# Antibody changes against an Alphaproteobacteria antitoxin

Target, an antitoxin from Alphaproteobacteria: MPQVRAVPASDFSRNFGKYQDEAIKAGVINVTSHGRVVGAYLSATELEHFERLKRREREVLKIGELDDDTLAAIEAAEYGVEPR

Starting antibody Fv, numbered sequentially along each chain: VH: DVQLQESGPSLVKPSQTLSLTCSVTGDSIEYGVLSWIRKFPGNRLEYMGYVLPSGNAYYNPSLKSRISITRDTSKNQYYLDLNSVTTEDTATYYCANGDLDYWGQGTLVTVSA VL: DIVLTQSPATLSVTPGNSVSLSCRASQSIKDFLHWYQQKSHESPRLLIKYASELESGIPSRFRGRGRGTRFRLSINSVETEDFGMYFCQQSWSQPLTFGGGTKLEIK

Structure prediction before any mutation:
């Protein structure tokens, strides 16, 4: 069962080492202040995953910069339809 | 200021699902963490669980197969569902923020045939 | 689960006298112990966080101390508004747990 954690900022600051160890199991420790999530601590594994996802997001934006003729050509090759 | 208000039926029959709402006014719940706690007759308090902005929840293992805590940002509300209730689920139910430093008024739910 | 044991179950006191309430944890919880007051027909109210830190707006006659497994809440010169239930709560480990409570009542 995945562990889901929310920890008050005061708890977190008073025992960083404990929550660092817990992040290995949970992946993400949500940090709260006044009943709101203000941030999170990520395990090294989750941080690498997050960074990989961010790189993929940038690559999608580069595809979105293609002009309509290029997009039509890509679609035609994939579905067998001539570009307009 | 932020206010929390529990609502729902005061009487539920055994084997049914207990469903409660926590309505939040004075702030958006978009980034909020909300906990549910109950107090049994005899003054015993039990922490039930919480829900995160992502929709992910933590449940006390004592309730894990019966409990669901959810949220709806469009209504600014949180919800508690407790399945297959028995008379042992009779309690006053509270919602509270994730830090447990602010609590709703509580609502008494009686489970009786 | 971490069990918190409060004693005494009931404490009778004349206003103006001082009292001390006990909370013992089944394992070390460092200073991750908090105290709540609950009066009749009211919600719990946080008094003390992290064993000894007075919550904003709480009278200075309330004092907490302890670390590890043994904790105490003291109320100097009890006032009539202080009567009610007192609960300790630990935040060291999930699930969060509460003590069984101490009822403070007028003698």
């Amino acid at each position: 069962m995945p562990q889901v954690r929310a920890v008050p900022a005061s708890d977190f600051s008073r025992n960083f080492g404990k929550y660092q160890d817990e992040a290995i199991k949970a992946g993400v420790i949500n940090v709260t202040s006044h009943g709101r999530v203000v941030g999170a601590y990520l395990s090294a594994t989750e941080l690498e995953h997050f960074e990989r996802l961010k790189r993929r997001e940038r690559e999608v934006l580069k595809i979105g910069e293609l002009d309509d003729d290029t997009l039509a050509a890509i679609e035609a090759a994939e579905y067998g339809v001539e570009p307009r | 200021d932020v206010q929390l208000q529990e609502s729902g039926p005061s009487l539920v029959k055994p084997s049914q699902t207990l469903s409660l709402t926590c309505s939040v006014t004075g702030d958006s719940i978009e980034y909020g963490v909300l906990s549910w706690i109950r107090k049994f007759p005899g003054n015993r308090l039990e922490y039930m669980g919480y829900v995160l902005p992502s929709g992910n929840a933590y449940y006390n293992p004592s309730l894990k197969s019966r409990i669901s805590i959810t949220r709806d940002t469009s209504k600014n509300q949180y919800y508690l569902d407790l399945n297959s209730v028995t008379t042992e689920d009779t309690a006053t139910y509270y919602c509270a923020n994730g830090d447990l430093d602010y609590w709703g008024q509580g609502t008494l739910v009686t489970v009786s045939a | 689960d971490i069990v918190l044991t409060q004693s005494p179950a009931t404490l009778s006191v004349t206003p103006g006298n001082s009292v001390s309430l006990s909370c013992r944890a089944s394992q070390s919880i460092k200073d991750f112990l908090h105290w709540y007051q609950q009066k009749s027909h009211e919600s719990p109210r946080l008094l003390i966080k992290y064993a000894s830190e007075l919550e904003s707006g709480i009278p200075s006659r309330f004092r907490g101390r302890g670390r590890g497994t043994r904790f105490r809440l003291s109320i100097n010169s009890v006032e009539t508004e202080d009567f009610g239930m007192y609960f300790c709560q630990q935040s060291w480990s999930q699930p969060l747990t509460f003590g069984g409570g101490t009822k403070l009542e007028i003698k």

Every structure, gain, loss and tie described here is computed rather than measured.

## Heavy-chain Tyr31Phe + Gly32Tyr + Asn56Glu

How do these CDR-H1 and CDR-H2 changes compare with the start?

The variant comes out ahead in the prediction and becomes the current lead. Tyr32 rests against target Gly35 and Arg36, which glycine only grazes. Glu56 trades contact with target Val4 for a salt bridge to Arg5, while Phe31 keeps the backbone hydrogen bond to target Val37. Either new interaction could help, but neither is tested alone.

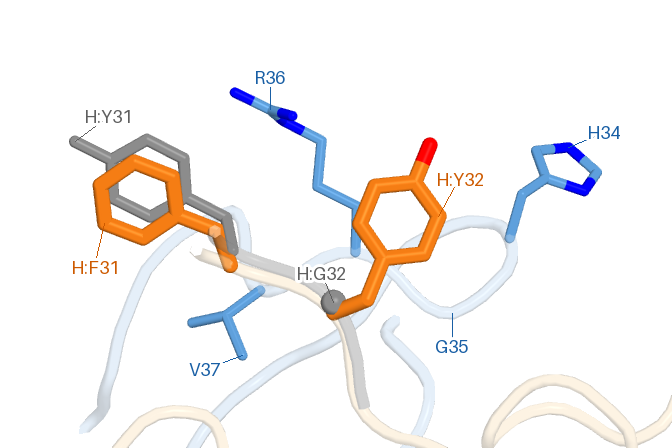
Heavy-chain Tyr31Phe + Gly32Tyr near target Gly35, Arg36 and Val37, with old side chains gray, new ones orange and target residues blue. Throughout, dashed lines are the polar contacts of just the one model drawn; the discussion ignores those that don't recur across predictions.

## Heavy-chain Val33Ile + Tyr58Thr + Asp101Thr

What follows from a change in each heavy-chain loop?

The prediction puts it behind the current lead. Ile33 touches target Val37 in place of Ala6, Thr58 loses contact with target Pro2, and Thr101 drops the hydrogen bond to target His34. These losses may outweigh the new packing.

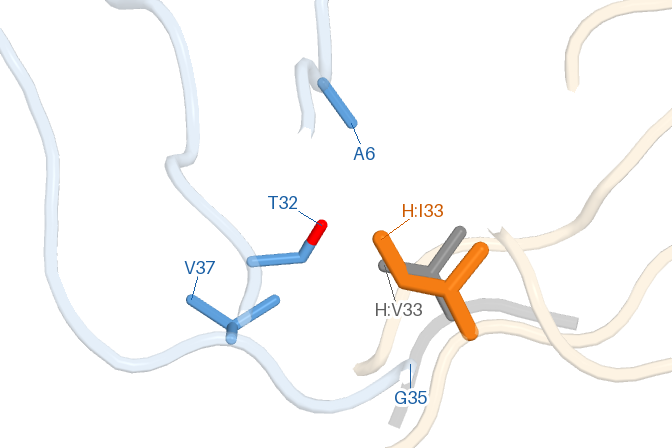
Heavy-chain Val33Ile beside target Ala6, Thr32, Gly35 and Val37.

## Heavy-chain Tyr32Thr + Asp101Pro + light-chain Tyr50Phe

How does this combination across CDR-H1, CDR-H3 and CDR-L2 fare?

It falls far behind, with no reliable predicted placement. The changes remove the ring lying against target Gly35 and Arg36, the carboxylate bonding to target His34, and the hydroxyl available to target Asp11. Any of these losses could matter.

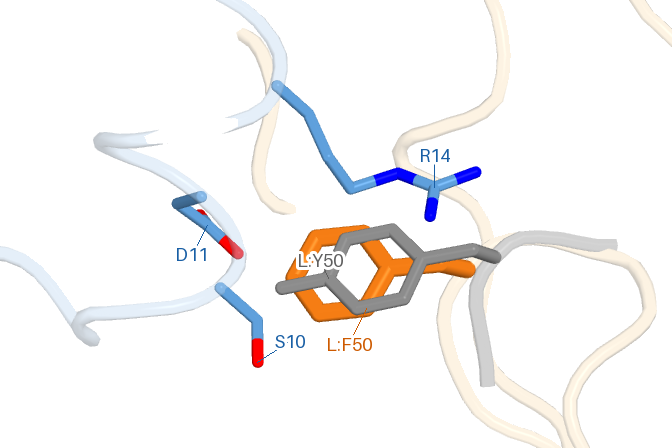
Light-chain Tyr50Phe, overlaid on the current lead's pose, near target Ser10, Asp11 and Arg14.

## Heavy-chain Gly98Val

What happens when this CDR-H3 glycine becomes valine?

The variant moves ahead in the prediction and becomes the current lead. Glycine merely brushes target Gly35, whereas valine sits against target Thr32, probably filling spare room with its small hydrophobic branch. Heavy-chain Asp27 and Ser28 also gain contacts with target Arg36, although heavy-chain Val33 loses packing.

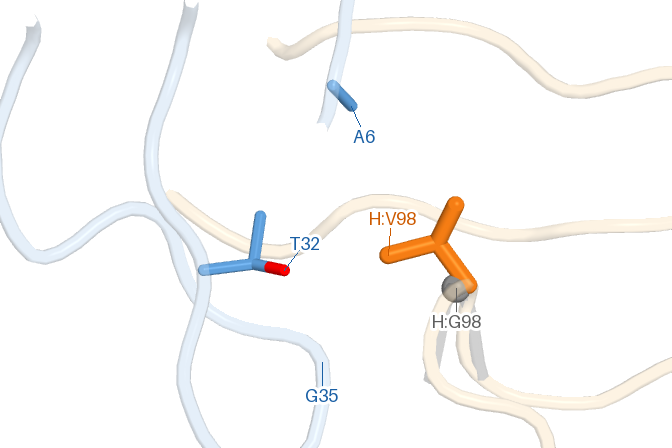
Heavy-chain Gly98Val among target Ala6, Thr32 and Gly35.

## Light-chain Ser52Asp

Does a negative charge here in CDR-L2 matter?

The prediction is about level, so the current lead stays. Neither residue makes lasting contact with the target, which probably explains the tie.

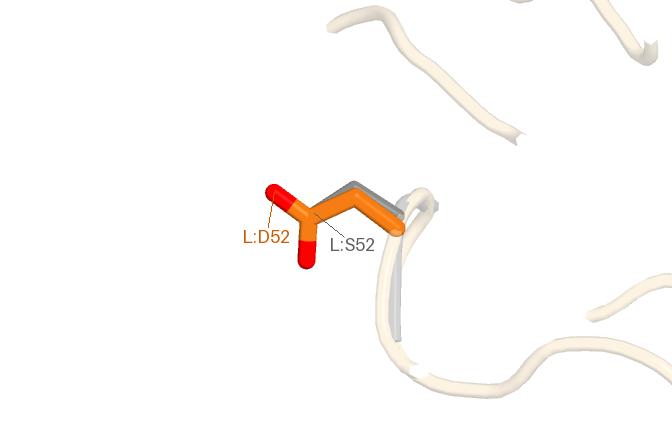
Light-chain Ser52Asp, with no target residue close enough to show.

## Heavy-chain Tyr32Arg + Glu56Lys + light-chain Tyr50Trp

Where do added positive charges and a larger ring leave the design?

It lands far behind in the prediction. Arg32 sits close to target Arg36, where like charges may repel, while Lys56 touches target Val4, as the current lead's glutamate now does. Trp50 still covers target Ser10, Asp11 and Arg14 but loses tyrosine's hydrogen bonds to Asp11.

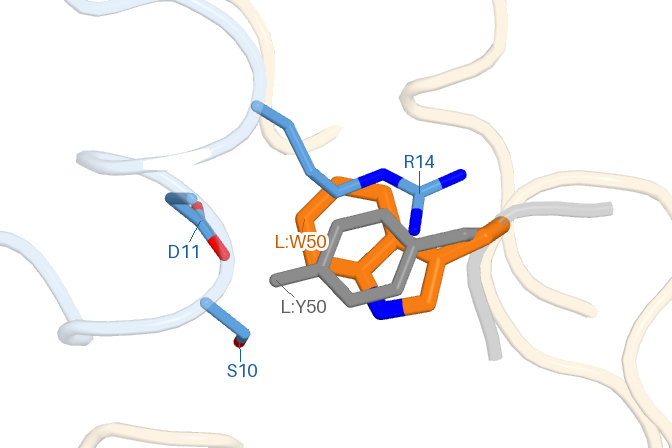
Light-chain Tyr50Trp beside target Ser10, Asp11 and Arg14.

## Heavy-chain Asp27Ile + Asn97Tyr + light-chain Trp92Phe

What do these changes in CDR-H1, CDR-H3 and CDR-L3 do?

They put the variant far behind in the prediction. Ile27 cannot keep the salt bridge to target Arg36, and Tyr97 loses contact with target Gly35. The smaller Phe92 holds target Lys18 but releases Asn15. Their separate costs are unknown.

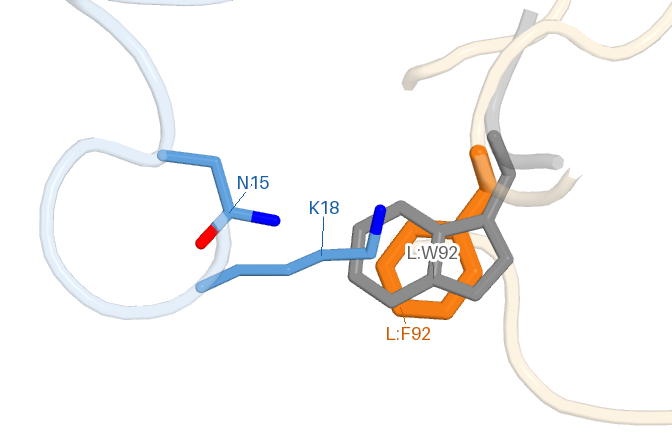
Light-chain Trp92Phe near target Asn15 and Lys18.

## Heavy-chain Phe31Tyr + Asp99Tyr + light-chain Lys30Gln

How do heavy-chain tyrosines combine with a CDR-L1 glutamine?

The variant trails far behind, and its modelled position is uncertain. In the current lead, Phe31 bonds through its backbone and Lys30 only skims the target. Asp99, however, hydrogen-bonds to target Thr32 and the backbone of His34 and Gly35, making its replacement the likeliest cause.

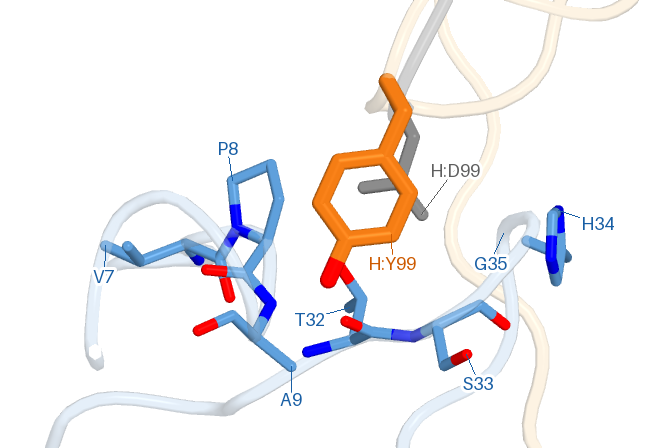
Heavy-chain Asp99Tyr, overlaid on the current lead's pose, near target Pro8, Thr32, His34 and Gly35.

## Heavy-chain Asp99Phe

What about phenylalanine alone at this CDR-H3 position?

This single change sends the design far behind in the prediction, leaving no dependable placement. Aspartate fits against target Pro8 while bonding to the stretch from Thr32 to Gly35. A nonpolar ring cannot supply those hydrogen bonds and may crowd the site.

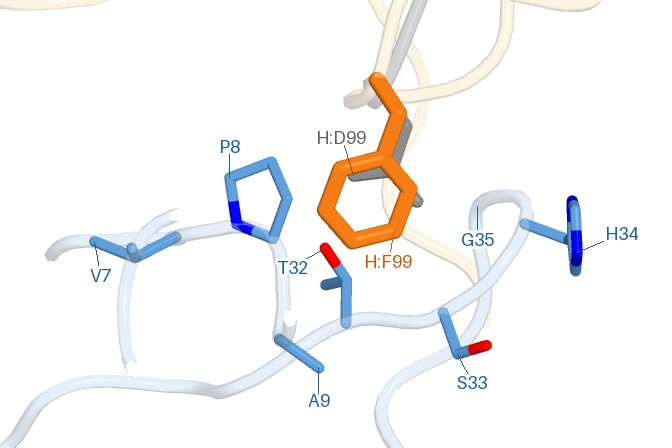
Heavy-chain Asp99Phe, overlaid on the current lead's pose, beside target Pro8, Thr32, His34 and Gly35.

## Heavy-chain Asp101Glu

How does lengthening this CDR-H3 acid play out?

The variant roughly ties in the prediction and is not kept. Glutamate preserves the hydrogen bond to target His34 and adds packing there, suggesting that either acid serves.

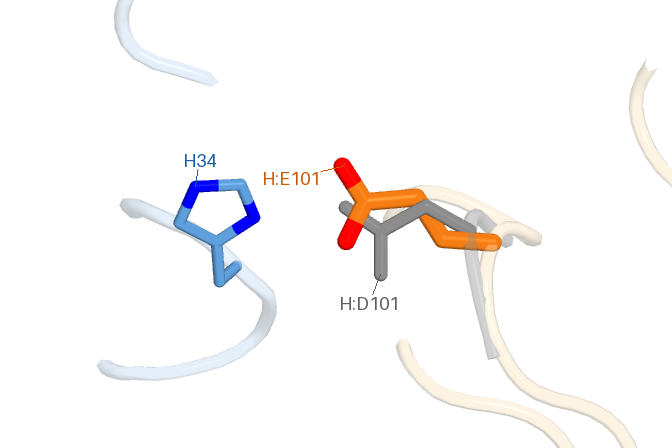
Heavy-chain Asp101Glu next to target His34.

## Heavy-chain Val98Gln + Asp99Tyr + Asp101Ser

What comes of changing these CDR-H3 residues together?

The prediction places the variant far behind and cannot settle how it docks. The replaced residues normally contact target Pro8, Thr32, His34 and Gly35. Given Asp99Phe, losing that aspartate may be enough, though the other changes could contribute.

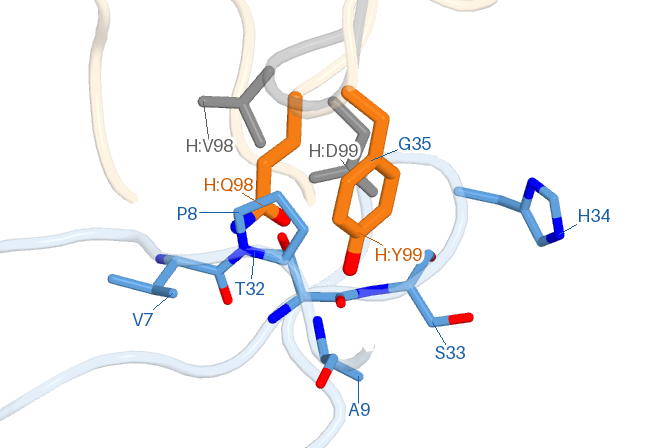
Heavy-chain Val98Gln + Asp99Tyr, overlaid on the current lead's pose, near target Pro8, Thr32, His34 and Gly35.

## Heavy-chain Asp99Leu + light-chain Tyr50Glu + Trp92Glu

How does a CDR-H3 leucine fare alongside light-chain glutamates?

It comes out far behind, without a trustworthy predicted complex. Leucine lacks aspartate's hydrogen-bonding group. Glu50 replaces a ring beside target Asp11, possibly causing repulsion, and Glu92 removes the ring against target Asn15 and Lys18. These effects cannot be separated.

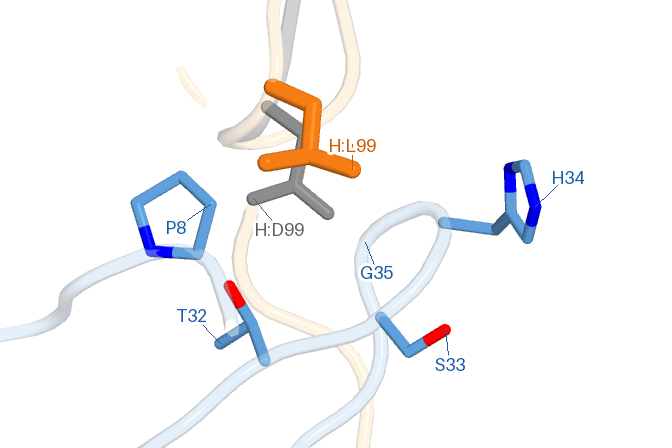
Heavy-chain Asp99Leu, overlaid on the current lead's pose, among target Pro8, Thr32, His34 and Gly35.

## Heavy-chain Tyr32Phe + light-chain Lys30Ser + Ser52Asp

Where does this set in CDR-H1, CDR-L1 and CDR-L2 finish?

In the prediction, it finishes behind the current lead. Phe32 still lies against target Gly35 and Arg36, Ser30 gives up only glancing contacts, and Asp52, neutral when tried alone, stays clear of the target. Heavy-chain Asp101 loses its bond to target His34, but the contacts offer no clear cause.

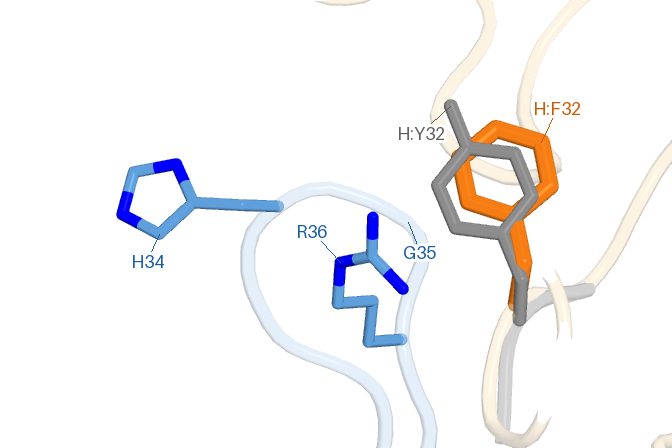
Heavy-chain Tyr32Phe beside target His34, Gly35 and Arg36.

## Heavy-chain Ser54Asn + light-chain Ser91Thr + Pro95Leu

What is the effect of these CDR-H2 and CDR-L3 changes?

The variant pulls ahead in the prediction and becomes the current lead. Thr91 keeps serine's hydrogen bond to target Asp11, and the other changed positions make no lasting contact before or after. The benefit may be indirect: light-chain Gln94 and heavy-chain Tyr50 and Tyr58 gain contacts with target Val4, although heavy-chain Glu56 loses its own.

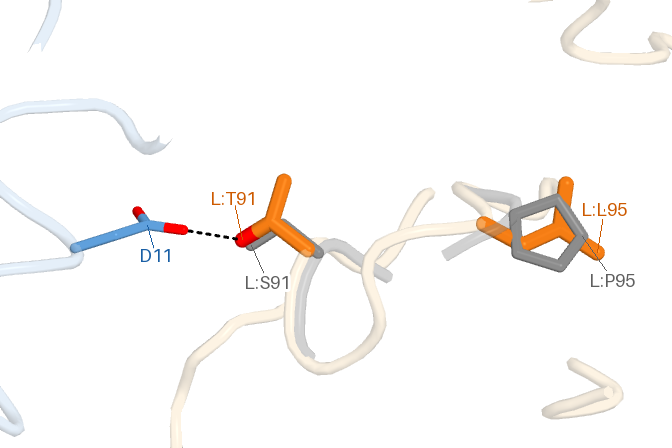
Light-chain Ser91Thr + Pro95Leu with target Asp11.

## Heavy-chain Asp27Gln + Val33Leu + Pro53Leu

How do a glutamine and leucines in CDR-H1 and CDR-H2 compare?

They come out about even in the prediction, and the current lead stands. Gln27 forfeits the salt bridge to target Arg36, Leu33 adds packing against target Thr32 and Val37, and Leu53 keeps proline's contact with that valine. Gain and loss may cancel.

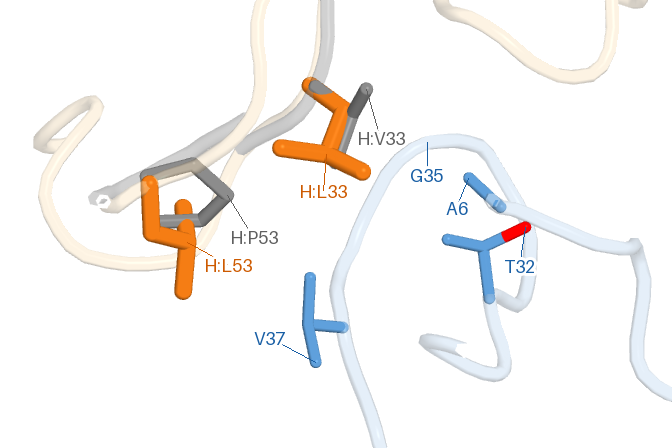
Heavy-chain Val33Leu + Pro53Leu near target Ala6, Thr32, Gly35 and Val37.

## The resulting design

The best design carries heavy-chain Tyr31Phe + Gly32Tyr + Ser54Asn + Asn56Glu + Gly98Val and light-chain Ser91Thr + Pro95Leu. It comes out far ahead of the start in the prediction, with moderate confidence in its interface.

Its sequence: VH: DVQLQESGPSLVKPSQTLSLTCSVTGDSIEFYVLSWIRKFPGNRLEYMGYVLPNGEAYYNPSLKSRISITRDTSKNQYYLDLNSVTTEDTATYYCANVDLDYWGQGTLVTVSA VL: DIVLTQSPATLSVTPGNSVSLSCRASQSIKDFLHWYQQKSHESPRLLIKYASELESGIPSRFRGRGRGTRFRLSINSVETEDFGMYFCQQTWSQLLTFGGGTKLEIK

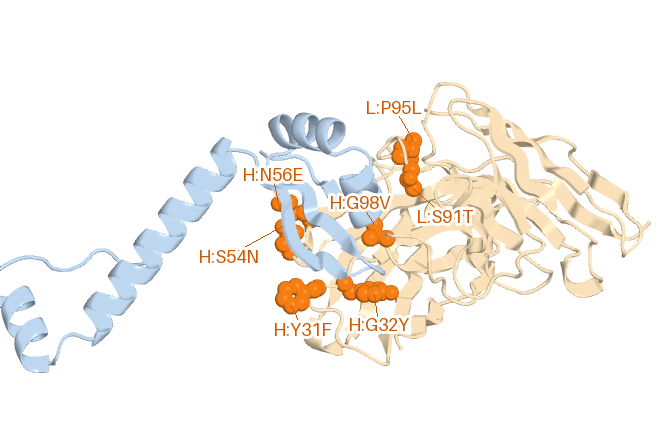
The whole final complex, with the target pale blue, the antibody pale orange and side chains that differ from the start as orange spheres.

## What does this target want from a binder?

Most clearly, the predictions favor heavy-chain Asp99, a small hydrogen-bond acceptor facing target Thr32, His34 and Gly35. Beside it, they favor compact, hydrophobic Val98 over glycine, and accept either acid at heavy-chain 101.

Less certainly, because these changes come in groups, they favor heavy-chain Tyr32 against target Gly35 and Arg36, light-chain Tyr50 hydrogen-bonding to target Asp11, light-chain Trp92 against target Lys18, and the set containing light-chain Thr91 and Leu95. Acids meet the target's arginines: heavy-chain Asp27 pairs with Arg36, though it is dispensable in one combination, and the untested light-chain Asp31 and Glu53 pair with Arg14.

The predictions disfavor aromatic or hydrophobic residues at heavy-chain 99, along with combinations that put positive charge beside target Arg36, remove the acid at heavy-chain 101 or replace light-chain Tyr50.